Designing an antibody against a Nocardiopsis sigma factor

The target, an ECF-subfamily RNA polymerase sigma-70 factor from Nocardiopsis, presents helices on which aromatic rings and valines lie beside arginines and acidic side chains. The chemical problem is that covering nonpolar surface can also strip water from nearby charges, which is costly unless they find other partners.

Target sequence: MRRGTAGDAYSGQRDFNALFEEHYDAVHRYARRRVGPDHADDVASEAFVVAWRRAERMPPGRELPWLYACARRITLAHLRRDQRQDLIAESLSRRPGAAVHADDADRVVERAGALAALARLTEQERELVMLVTWEGLDCRQAARVVGCTHVTARARLHRARKRLNAHMNESTPDHAPKEAAWTT

Starting antibody Fv: VH: QITLKESGPTLVKPTQTLTLTCSFSGFSWSTSKSMVGWIRQPPGKALEWLALIAGKLSLLHTTSLKTRLTISKDTSKNQVVLTMTNMDPVDTATYYCARISKGEEGYGNGLGIWGQGTTVTVSS VL: ELVLTQPPSVSAAPGQKVTISCSGSSSDLEDMEVSWYQQLPGTAPKLLIYDNDKRASGIPDRFSGSKSGTSATLGITGLQTGDEADYYCGTFDDDTAQHVFGGGTELTVL

Modelled complex:
């Protein structure tokens, strides 16, 4: 007897080993960017356990956005357990190593301002910006990861980019560093 | 046809490491869409999920007791191995391994095949 | 984390019907598939129901499952003395990648 229904786009016969080998590094990078290096292995592993258990739900041709959606759910649950409210701000507070020299100081301040501005967005706004900018998804793919319509994602992304630019302008001093670019 | 059997010590002293083996027949890792989990049950108490390892992939995860548990597989012996460090009398329980199968003989995410269990007592 | 709550015990006379409830602590259970297990005294658990309402191989049709909202129900009709056992619900939680069990329900056949 056939296990799936007729027309099932994800019949469950997909080679999971090939899926894992093809996408593990991308999902791990996704996790690392959101929860840091200490937790990324756990989030990636958990996401692939979910993918294995739900493989029949995976849309053909849309595997990576679907895997990112799994990893996003795991990430959000991880944040709730740890009661960490802004992992991006915490990740961004890490200082460059001893290799930083004086010529890099202005770039470090500009990067800190951009990352601080990103941290001030809502979770959904920040995720959409990160998916497009860092994971390289188009807006339609990012919408599927977040679980909204393409139209909604486009509008949210537009507003998020405007807010991000406004926040960066607030944190861009002329030459003297602003005292409160960060709070500890 | 498909069977699982737990083996390991029946008595362990506090602070020692417990090593349990789940031996199975009727399927193998190389062709299997199987996931094997470990469950324990203290005397008179409810079932508690411990750890999971998926078929051909060594995907290890448990959120419960994570710092004390390690799960691995030995594909040449059709075995899954669970280790639990720093045993305590509260860990006294019957330990089960169970199988989830993705395939025509599977039961979705249900634990369709269970071992008979092995009782472990932690006592000084 | 998701918690599954079951009544600690239920009872009914031979031949009657009994239901056992399993309630999720959150609306997440609406999107999850519930399984039911029977544990006869001194034995390992046995799968009865998977995917909310499907019987495992060899399970008589007097066992049934359903799910509505955040609650799942195991039904047993034509109750027999051999049905005295502990019954557990369980599900796989996508948010934690863990299997979760209810606390169990002891069925007594009077």
């Amino acid at each position: 007897m056939r296990r799936g229904t007729a027309g099932d786009a994800y019949s469950g016969q997909r080679d999971f080993n090939a899926l894992f080998e093809e996408h593990y590094d991308a999902v791990h990078r996704y996790a690392r960017r959101r929860v840091g290096p200490d937790h990324a292995d756990d989030v990636a592993s958990e996401a692939f356990v979910v993918a294995w258990r739900r493989a029949e739900r995976m849309p053909p041709g849309r595997e990576l956005p679907w895997l990112y959606a799994c990893a996003r759910r795991i990430t959000l649950a991880h944040l709730r357990r740890d009661q960490r409210q802004d992992l991006i701000a915490e990740s961004l507070s890490r200082r460059p190593g001893a290799a930083v020299h004086a010529d890099d100081a202005d770039r470090v301040v500009e990067r800190a301002g951009a990352l601080a501005a990103l941290a001030r967005l809502t979770e959904q706004e920040r995720e959409l910006v990160m998916l497009v900018t860092w994971e390289g998804l188009d807006c339609r793919q990012a919408a599927r990861v977040v679980g909204c319509t393409h139209v909604t994602a486009r509008a949210r992304l537009h507003r998020a980019r405007k807010r991000l630019n406004a926040h960066m302008n607030e944190s861009t001093p002329d030459h003297a560093p602003k005292e409160a670019a960060w709070t500890t | 046809q498909i069977t699982l059997k737990e083996s390991g010590p029946t008595l362990v002293k506090p602070t020692q490491t417990l090593t349990l083996t789940c031996s199975f027949s009727g399927f193998s890792w190389s062709t299997s869409k199987s996931m094997v989990g470990w469950i324990r049950q203290p005397p008179g108490k409810a079932l508690e999920w411990l750890a999971l390892i998926a078929g051909k992939l060594s995907l290890l995860h448990t959120t419960s007791l994570k710092t004390r548990l390690t799960i691995s597989k030995d594909t040449s012996k059709n075995q899954v191995v669970l280790t639990m460090t720093n045993m305590d009398p509260v860990d006294t329980a019957t330990y089960y391994c169970a199988r989830i199968s993705k395939g025509e003989e599977g039961y979705g995410n249900g634990l369709g095949i269970w071992g008979q269990g092995t009782t472990v007592t932690v006592s000084s | 984390e998701l918690v599954l709550t079951q009544p600690p015990s239920v009872s009914a006379a031979p031949g009657q019907k009994v239901t056992i409830s399993c309630s999720g602590s959150s609306s997440d259970l609406e999107d999850m598939e519930v399984s039911w297990y029977q544990q006869l005294p001194g034995t390992a658990p046995k799968l009865l129901i998977y995917d909310n309402d499907k019987r495992a191989s060899g399970i008589p049709d007097r066992f049934s499952g359903s799910k509505s909202g955040t609650s799942a129900t195991l039904g047993i009709t034509g109750l027999q003395t051999g049905d005295e056992a502990d019954y557990y619900c369980g599900t796989f939680d996508d948010d934690t990648a863990q299997h979760v069990f209810g606390g169990g329900t002891e069925l007594t056949v009077l």

Every structure and binding effect described here is a computational prediction, and none is a measurement. Numbering runs sequentially along each chain and follows no antibody scheme. Antibody residues are marked heavy-chain or light-chain, and all others belong to the target. Each variant is made from and compared with the incumbent, the best design so far, beginning with the starting Fv.

1. Heavy-chain M35, in CDR-H1, rests against target W52. What happens when M35E makes it acidic? Result: Predicted affinity is about the same, and the change is not kept. The glutamate leaves W52 and forms a salt bridge with R53, so a charge pair may roughly repay the lost nonpolar contact.

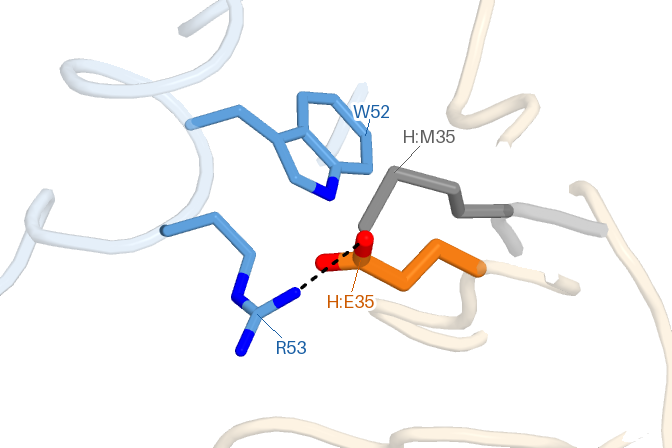
Heavy-chain M35E beside target W52 and R53, with the old side chain gray, the new one orange and target residues blue. Throughout, dashed lines are the polar contacts of just the one model drawn; the text follows the consensus of the predictions, so the two can differ.

2. Heavy-chain K56, in CDR-H2, has no consistent target partner. What does K56H do? Result: There is no clear predicted gain or loss, so the incumbent stays. The histidine ring meets target F20, but apparently adds little there.

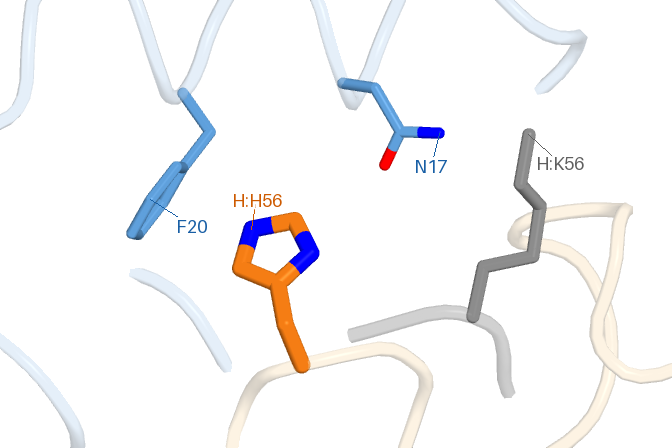
Heavy-chain K56H near target N17 and F20, with the old binder overlaid on the new pose.

3. Heavy-chain M35 touches target W52, and heavy-chain N109, in CDR-H3, hydrogen-bonds to R53. Light-chain F92, in CDR-L3, covers V49, V50 and R53 and bonds through its backbone to R54. How do heavy-chain M35L and N109E fare together with light-chain F92Y? Result: The variant is predicted to bind more weakly and is dropped. The leucine still touches W52, the glutamate trades the hydrogen bonds for a salt bridge to R53, and the tyrosine retains only R53. Lost hydrogen bonds or uncovered valines could be responsible, but no single change can be blamed.

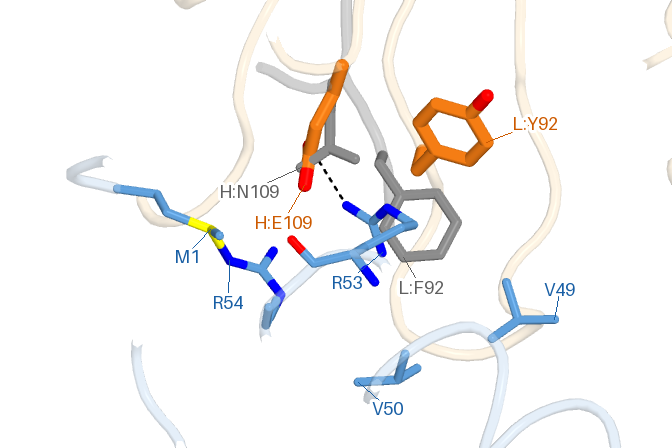
Heavy-chain N109E and light-chain F92Y with target V49, V50, R53 and R54.

4. Heavy-chain N109 bonds to both the side chain and the backbone of target R53. What follows from N109F alone? Result: Predicted binding is essentially unchanged, and asparagine stays. The ring lies against R53 without hydrogen bonding, while light-chain E33 and D94 gain salt bridges to that arginine, which may compensate.

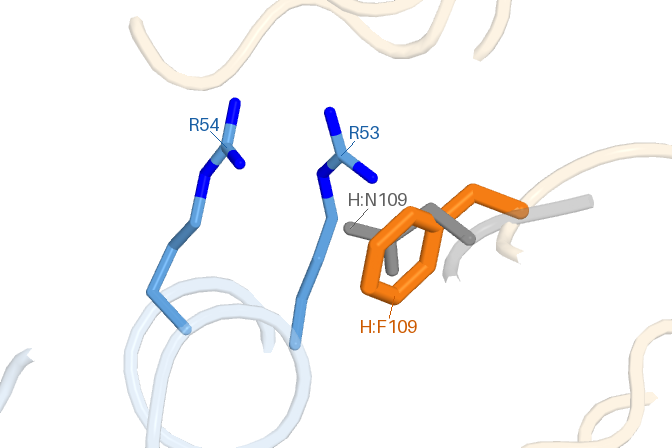
Heavy-chain N109F with target R53 and R54.

5. Light-chain D95, in CDR-L3, forms salt bridges with target R73 and R80 and touches A77. What is the effect of D95W? Result: The change is expected to hurt and is discarded. Tryptophan contacts R73 but makes neither salt bridge, and light-chain F92 loses its hold on V50 and R54. The bulky ring may unsettle the loop in addition to removing a charge.

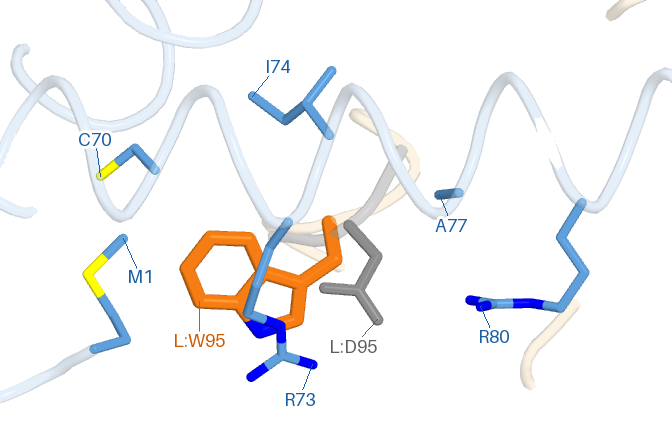
Light-chain D95W with target R73, I74, A77 and R80.

6. Heavy-chain E104, in CDR-H3, only grazes target M1. Does E104W make a difference? Result: Predicted affinity stays level, and the incumbent stands. The tryptophan finds no lasting partner, so its large surface probably goes unused.

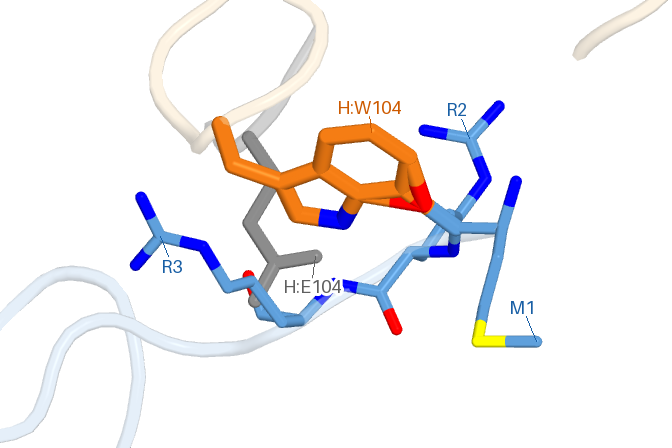
Heavy-chain E104W near target M1, R2 and R3, with the old binder overlaid on the new pose.

7. Light-chain M32, in CDR-L1, makes no regular contact with the target. How does M32N compare? Result: This is a predicted gain, and the variant becomes the incumbent. Asparagine hydrogen-bonds to target R54, although the backbone of light-chain F92 stops doing so. A small polar amide plausibly suits the neighboring arginine better than methionine does.

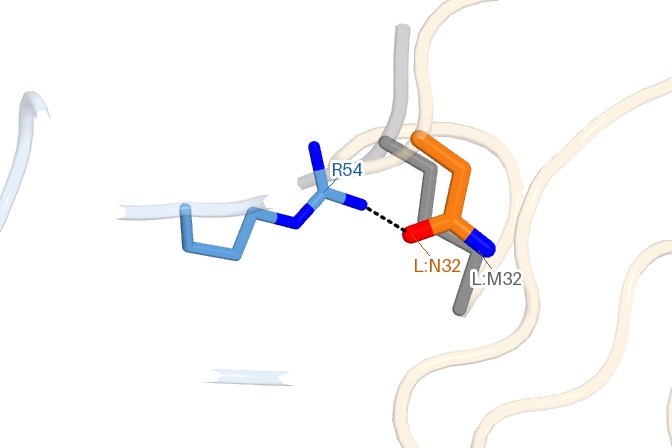
Light-chain M32N with target R54.

8. In this incumbent, heavy-chain K56 touches target F20 and pairs with E21, while heavy-chain G103 (CDR-H3) and light-chain D53 (CDR-L2) have no stable target contacts. What comes of heavy-chain K56P and G103E plus light-chain D53S? Result: The set is neutral for predicted binding and is not kept. Proline touches F16 and F20, perhaps offsetting the lost salt bridge, and the other two positions remain unengaged.

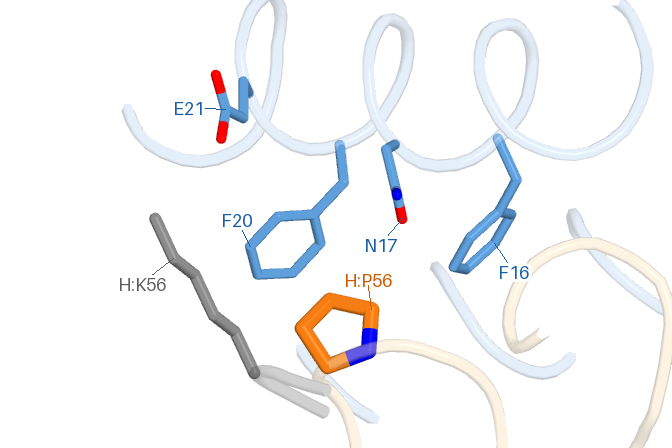
Heavy-chain K56P with target F16, N17, F20 and E21.

9. Light-chain D31, in CDR-L1, hydrogen-bonds through its backbone to target R57. What does D31Y bring? Result: Expected affinity hardly moves, so aspartate stays. The pose shifts but the bond survives, consistent with a backbone contact that asks little of the side chain.

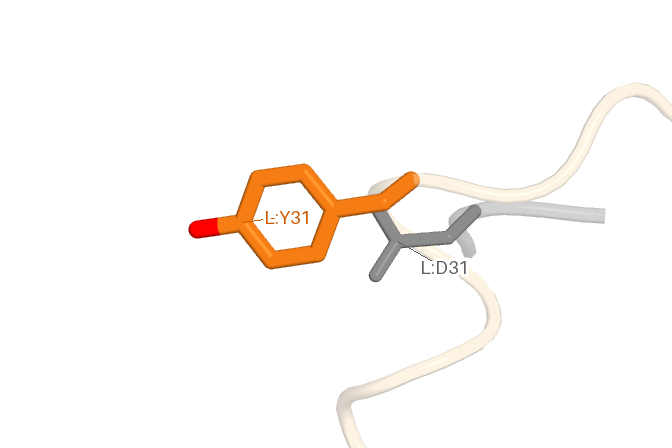
Light-chain D31Y, with no target residue close enough to be drawn.

10. Heavy-chain N109 still hydrogen-bonds to target R53. How does N109F fare with light-chain N32 now present? Result: Predicted affinity is lower, and the change is rejected. The ring touches W52 and R53, but the asparagine's bonds vanish without the added salt bridges of variant 4. That may explain why the same change has different outcomes in two backgrounds.

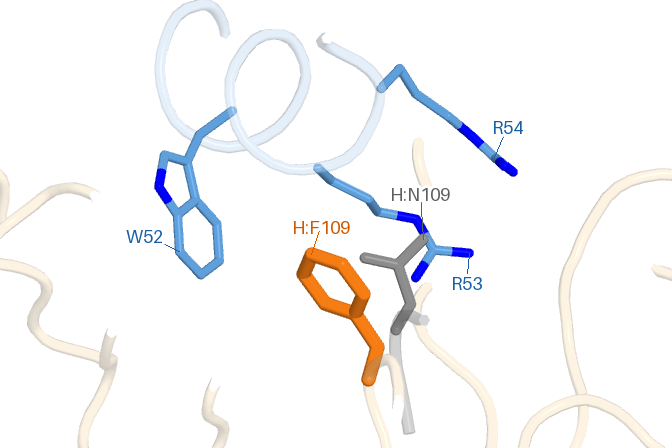
Heavy-chain N109F with target W52, R53 and R54.

11. Heavy-chain L52, in CDR-H2, touches target V49. In CDR-L1, the backbone of light-chain D31 bonds to R57, and light-chain E33 pairs with R54 and R57 while lying near E56. What happens when heavy-chain L52P joins light-chain D31Y and E33R? Result: The predicted loss is large, and the incumbent stays. No reliable bound arrangement emerges, so new contacts cannot be assigned. Proline may distort CDR-H2 and arginine may repel the target, but this variant cannot separate the causes.

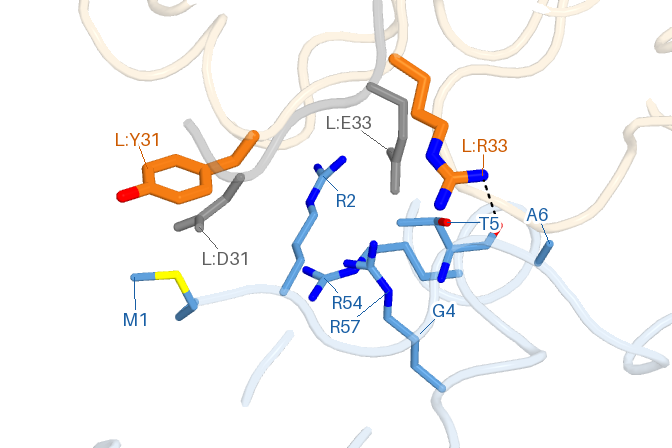
Light-chain E33R and D31Y with target R54, R57 and residues near the target's N-terminus.

12. Light-chain E33 has both opposite charges (target R54 and R57) and a like charge (E56) nearby. What does E33R do by itself? Result: Binding is predicted to weaken, so glutamate is retained. Both salt bridges disappear and the new arginine sits near R57, where repulsion is likely. The loss is smaller than in variant 11, suggesting that the accompanying changes add to the damage there.

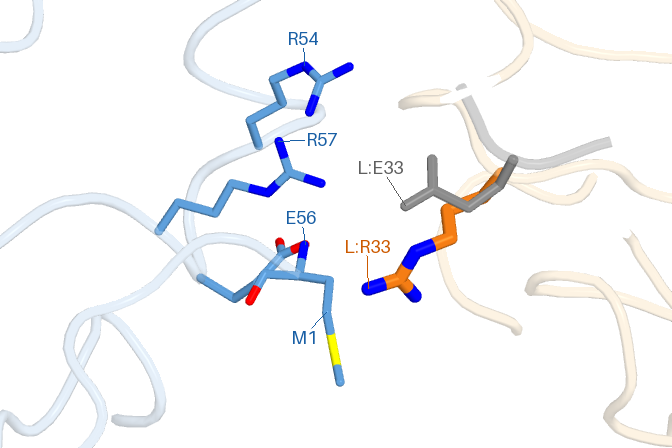
Light-chain E33R with target R54, E56 and R57.

13. Heavy-chain A54, in CDR-H2, has no persistent target contact. What is the outcome of A54L? Result: The variant is predicted to bind more tightly and becomes the incumbent. Leucine reaches target F16, V49 and W52, probably filling nonpolar space that alanine leaves open. This seems to outweigh the loss of some polar contacts to R53 and R54.

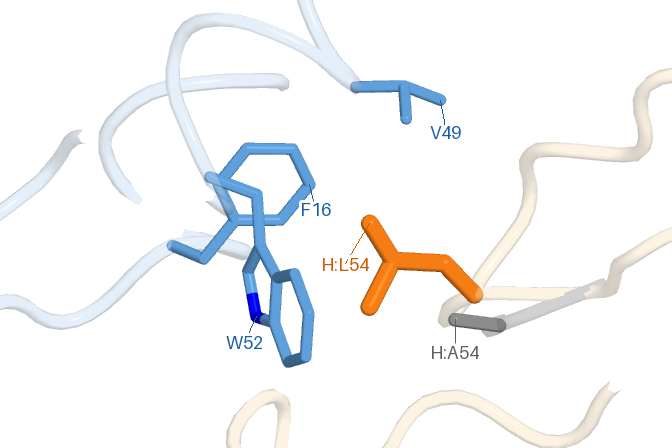
Heavy-chain A54L with target F16, V49 and W52.

14. Light-chain D95 now touches target A77 and pairs with R80. How does D95Y fare? Result: Predicted affinity is similar, and the change is not carried forward. Tyrosine gives up the salt bridge but lies against R73 and A77, while light-chain E33 regains R54. The exchange appears even, so this position need not be acidic in this background.

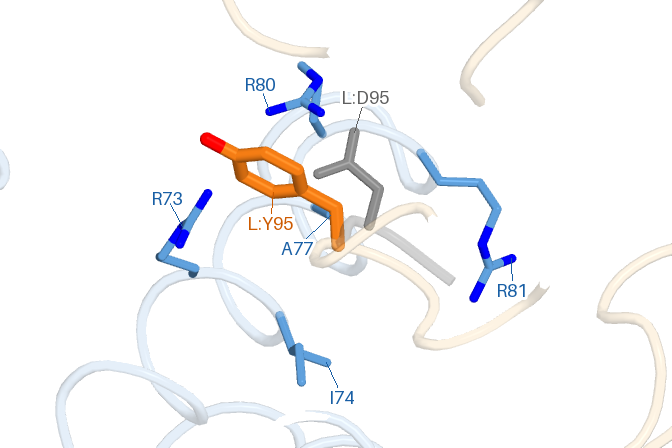
Light-chain D95Y with target R73, A77 and R80.

15. Heavy-chain K102, in CDR-H3, lies along target W52 and R53 and hydrogen-bonds to the R53 backbone. What does K102V do? Result: A predicted loss leaves the incumbent in place. Valine keeps only the W52 contact, presumably because it lacks lysine's reach and terminal hydrogen-bond donor.

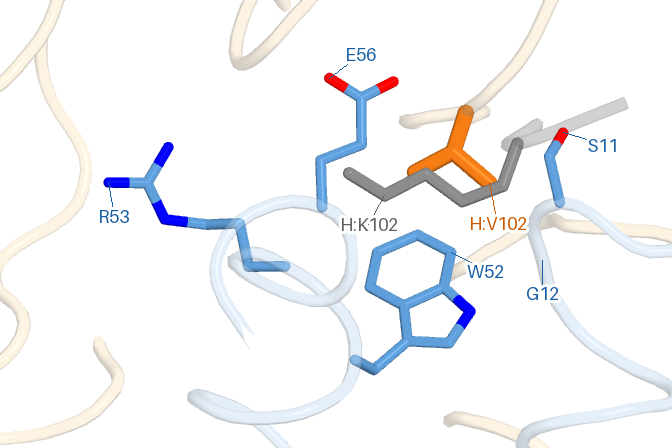
Heavy-chain K102V with target W52, R53 and E56.

16. Starting again from heavy-chain K102 against target W52 and R53, what about K102P? Result: This too is expected to hurt and is dropped. Proline, like valine, touches W52 but misses R53, and heavy-chain N109 again loses its bond to the R53 backbone. The shared pattern suggests that the missing lysine matters more than proline's rigidity.

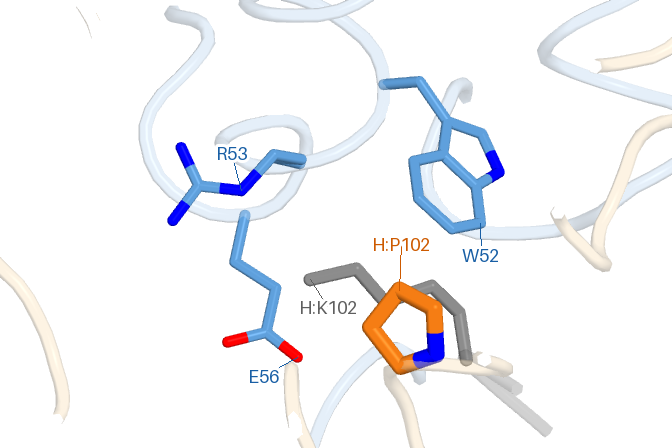
Heavy-chain K102P with target W52, R53 and E56.

17. Heavy-chain L57, in CDR-H2, contacts target F20, S45 and F48. In CDR-L3, light-chain D95 meets A77 and R80, and light-chain H99 only brushes R53. What follows from heavy-chain L57I with light-chain D95I and H99D? Result: Predicted affinity is higher, and all three changes are kept. Heavy-chain I57 adds V49 to the leucine's contacts, light-chain I95 leans on R73 instead of A77 and R80, and light-chain D99 forms a salt bridge with R53. Heavy-chain N109 also recovers hydrogen bonds to R53, and light-chain E33 its bridge to R54. Closer nonpolar fit and better pairing of these arginines may outweigh lost salt bridges to R73 and R80, though no change can be credited alone.

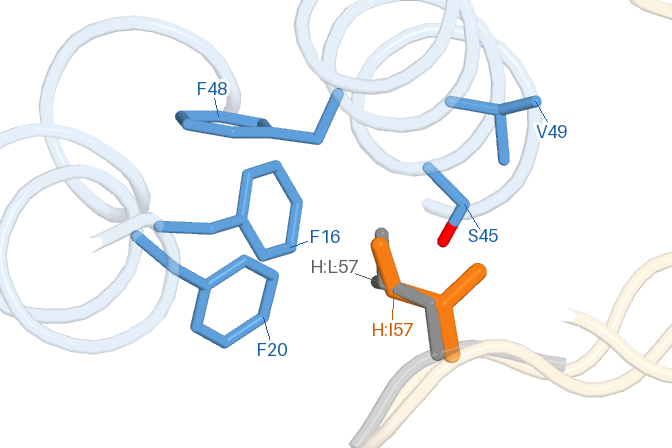
Heavy-chain L57I with target F16, F20, S45, F48 and V49.

Variant 17 is the best design overall, with a large predicted gain over the start. It carries heavy-chain A54L and L57I and light-chain M32N, D95I and H99D.

Final sequence: VH: QITLKESGPTLVKPTQTLTLTCSFSGFSWSTSKSMVGWIRQPPGKALEWLALILGKISLLHTTSLKTRLTISKDTSKNQVVLTMTNMDPVDTATYYCARISKGEEGYGNGLGIWGQGTTVTVSS VL: ELVLTQPPSVSAAPGQKVTISCSGSSSDLEDNEVSWYQQLPGTAPKLLIYDNDKRASGIPDRFSGSKSGTSATLGITGLQTGDEADYYCGTFDDITAQDVFGGGTELTVL

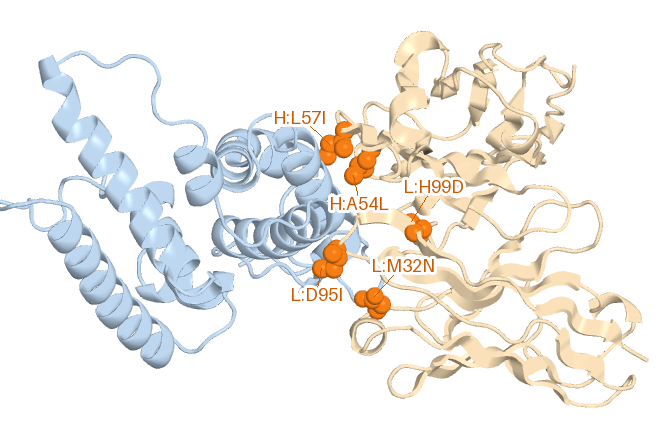
The whole final complex, with the target pale blue, the binder pale orange and side chains that differ from the start as orange spheres.

The predictions favor aliphatic side chains over the target's nonpolar patch of F16, F20, F48, V49 and W52. Heavy-chain L54 has the most direct support, and heavy-chain M35, L52, I57, L59 and I100 complete the cover. Light-chain F92 extends it across V49 and V50.

Beside that patch, the predictions favor acids and hydrogen-bonding groups around target R53, R54 and R57. R53 is held by the long lysine at heavy-chain 102, the amide of heavy-chain N109 and the acid of light-chain D99. R54 pairs with light-chain N32, E33 and D94, and light-chain E33 also reaches R57. Heavy-chain 56 and 104 and light-chain 31 tolerate the replacements tried, without predicted benefit.

The changes to avoid, by these predictions, are a positive charge at light-chain 33, short nonpolar residues at heavy-chain 102, tryptophan at light-chain 95, and removing the hydrogen bonds of heavy-chain N109 without giving R53 other partners. Proline at heavy-chain 52 is suspect, though tested only in combination. Added bulk is expected to help where it fills nonpolar space, but none of the aromatic replacements tried here brings a predicted gain.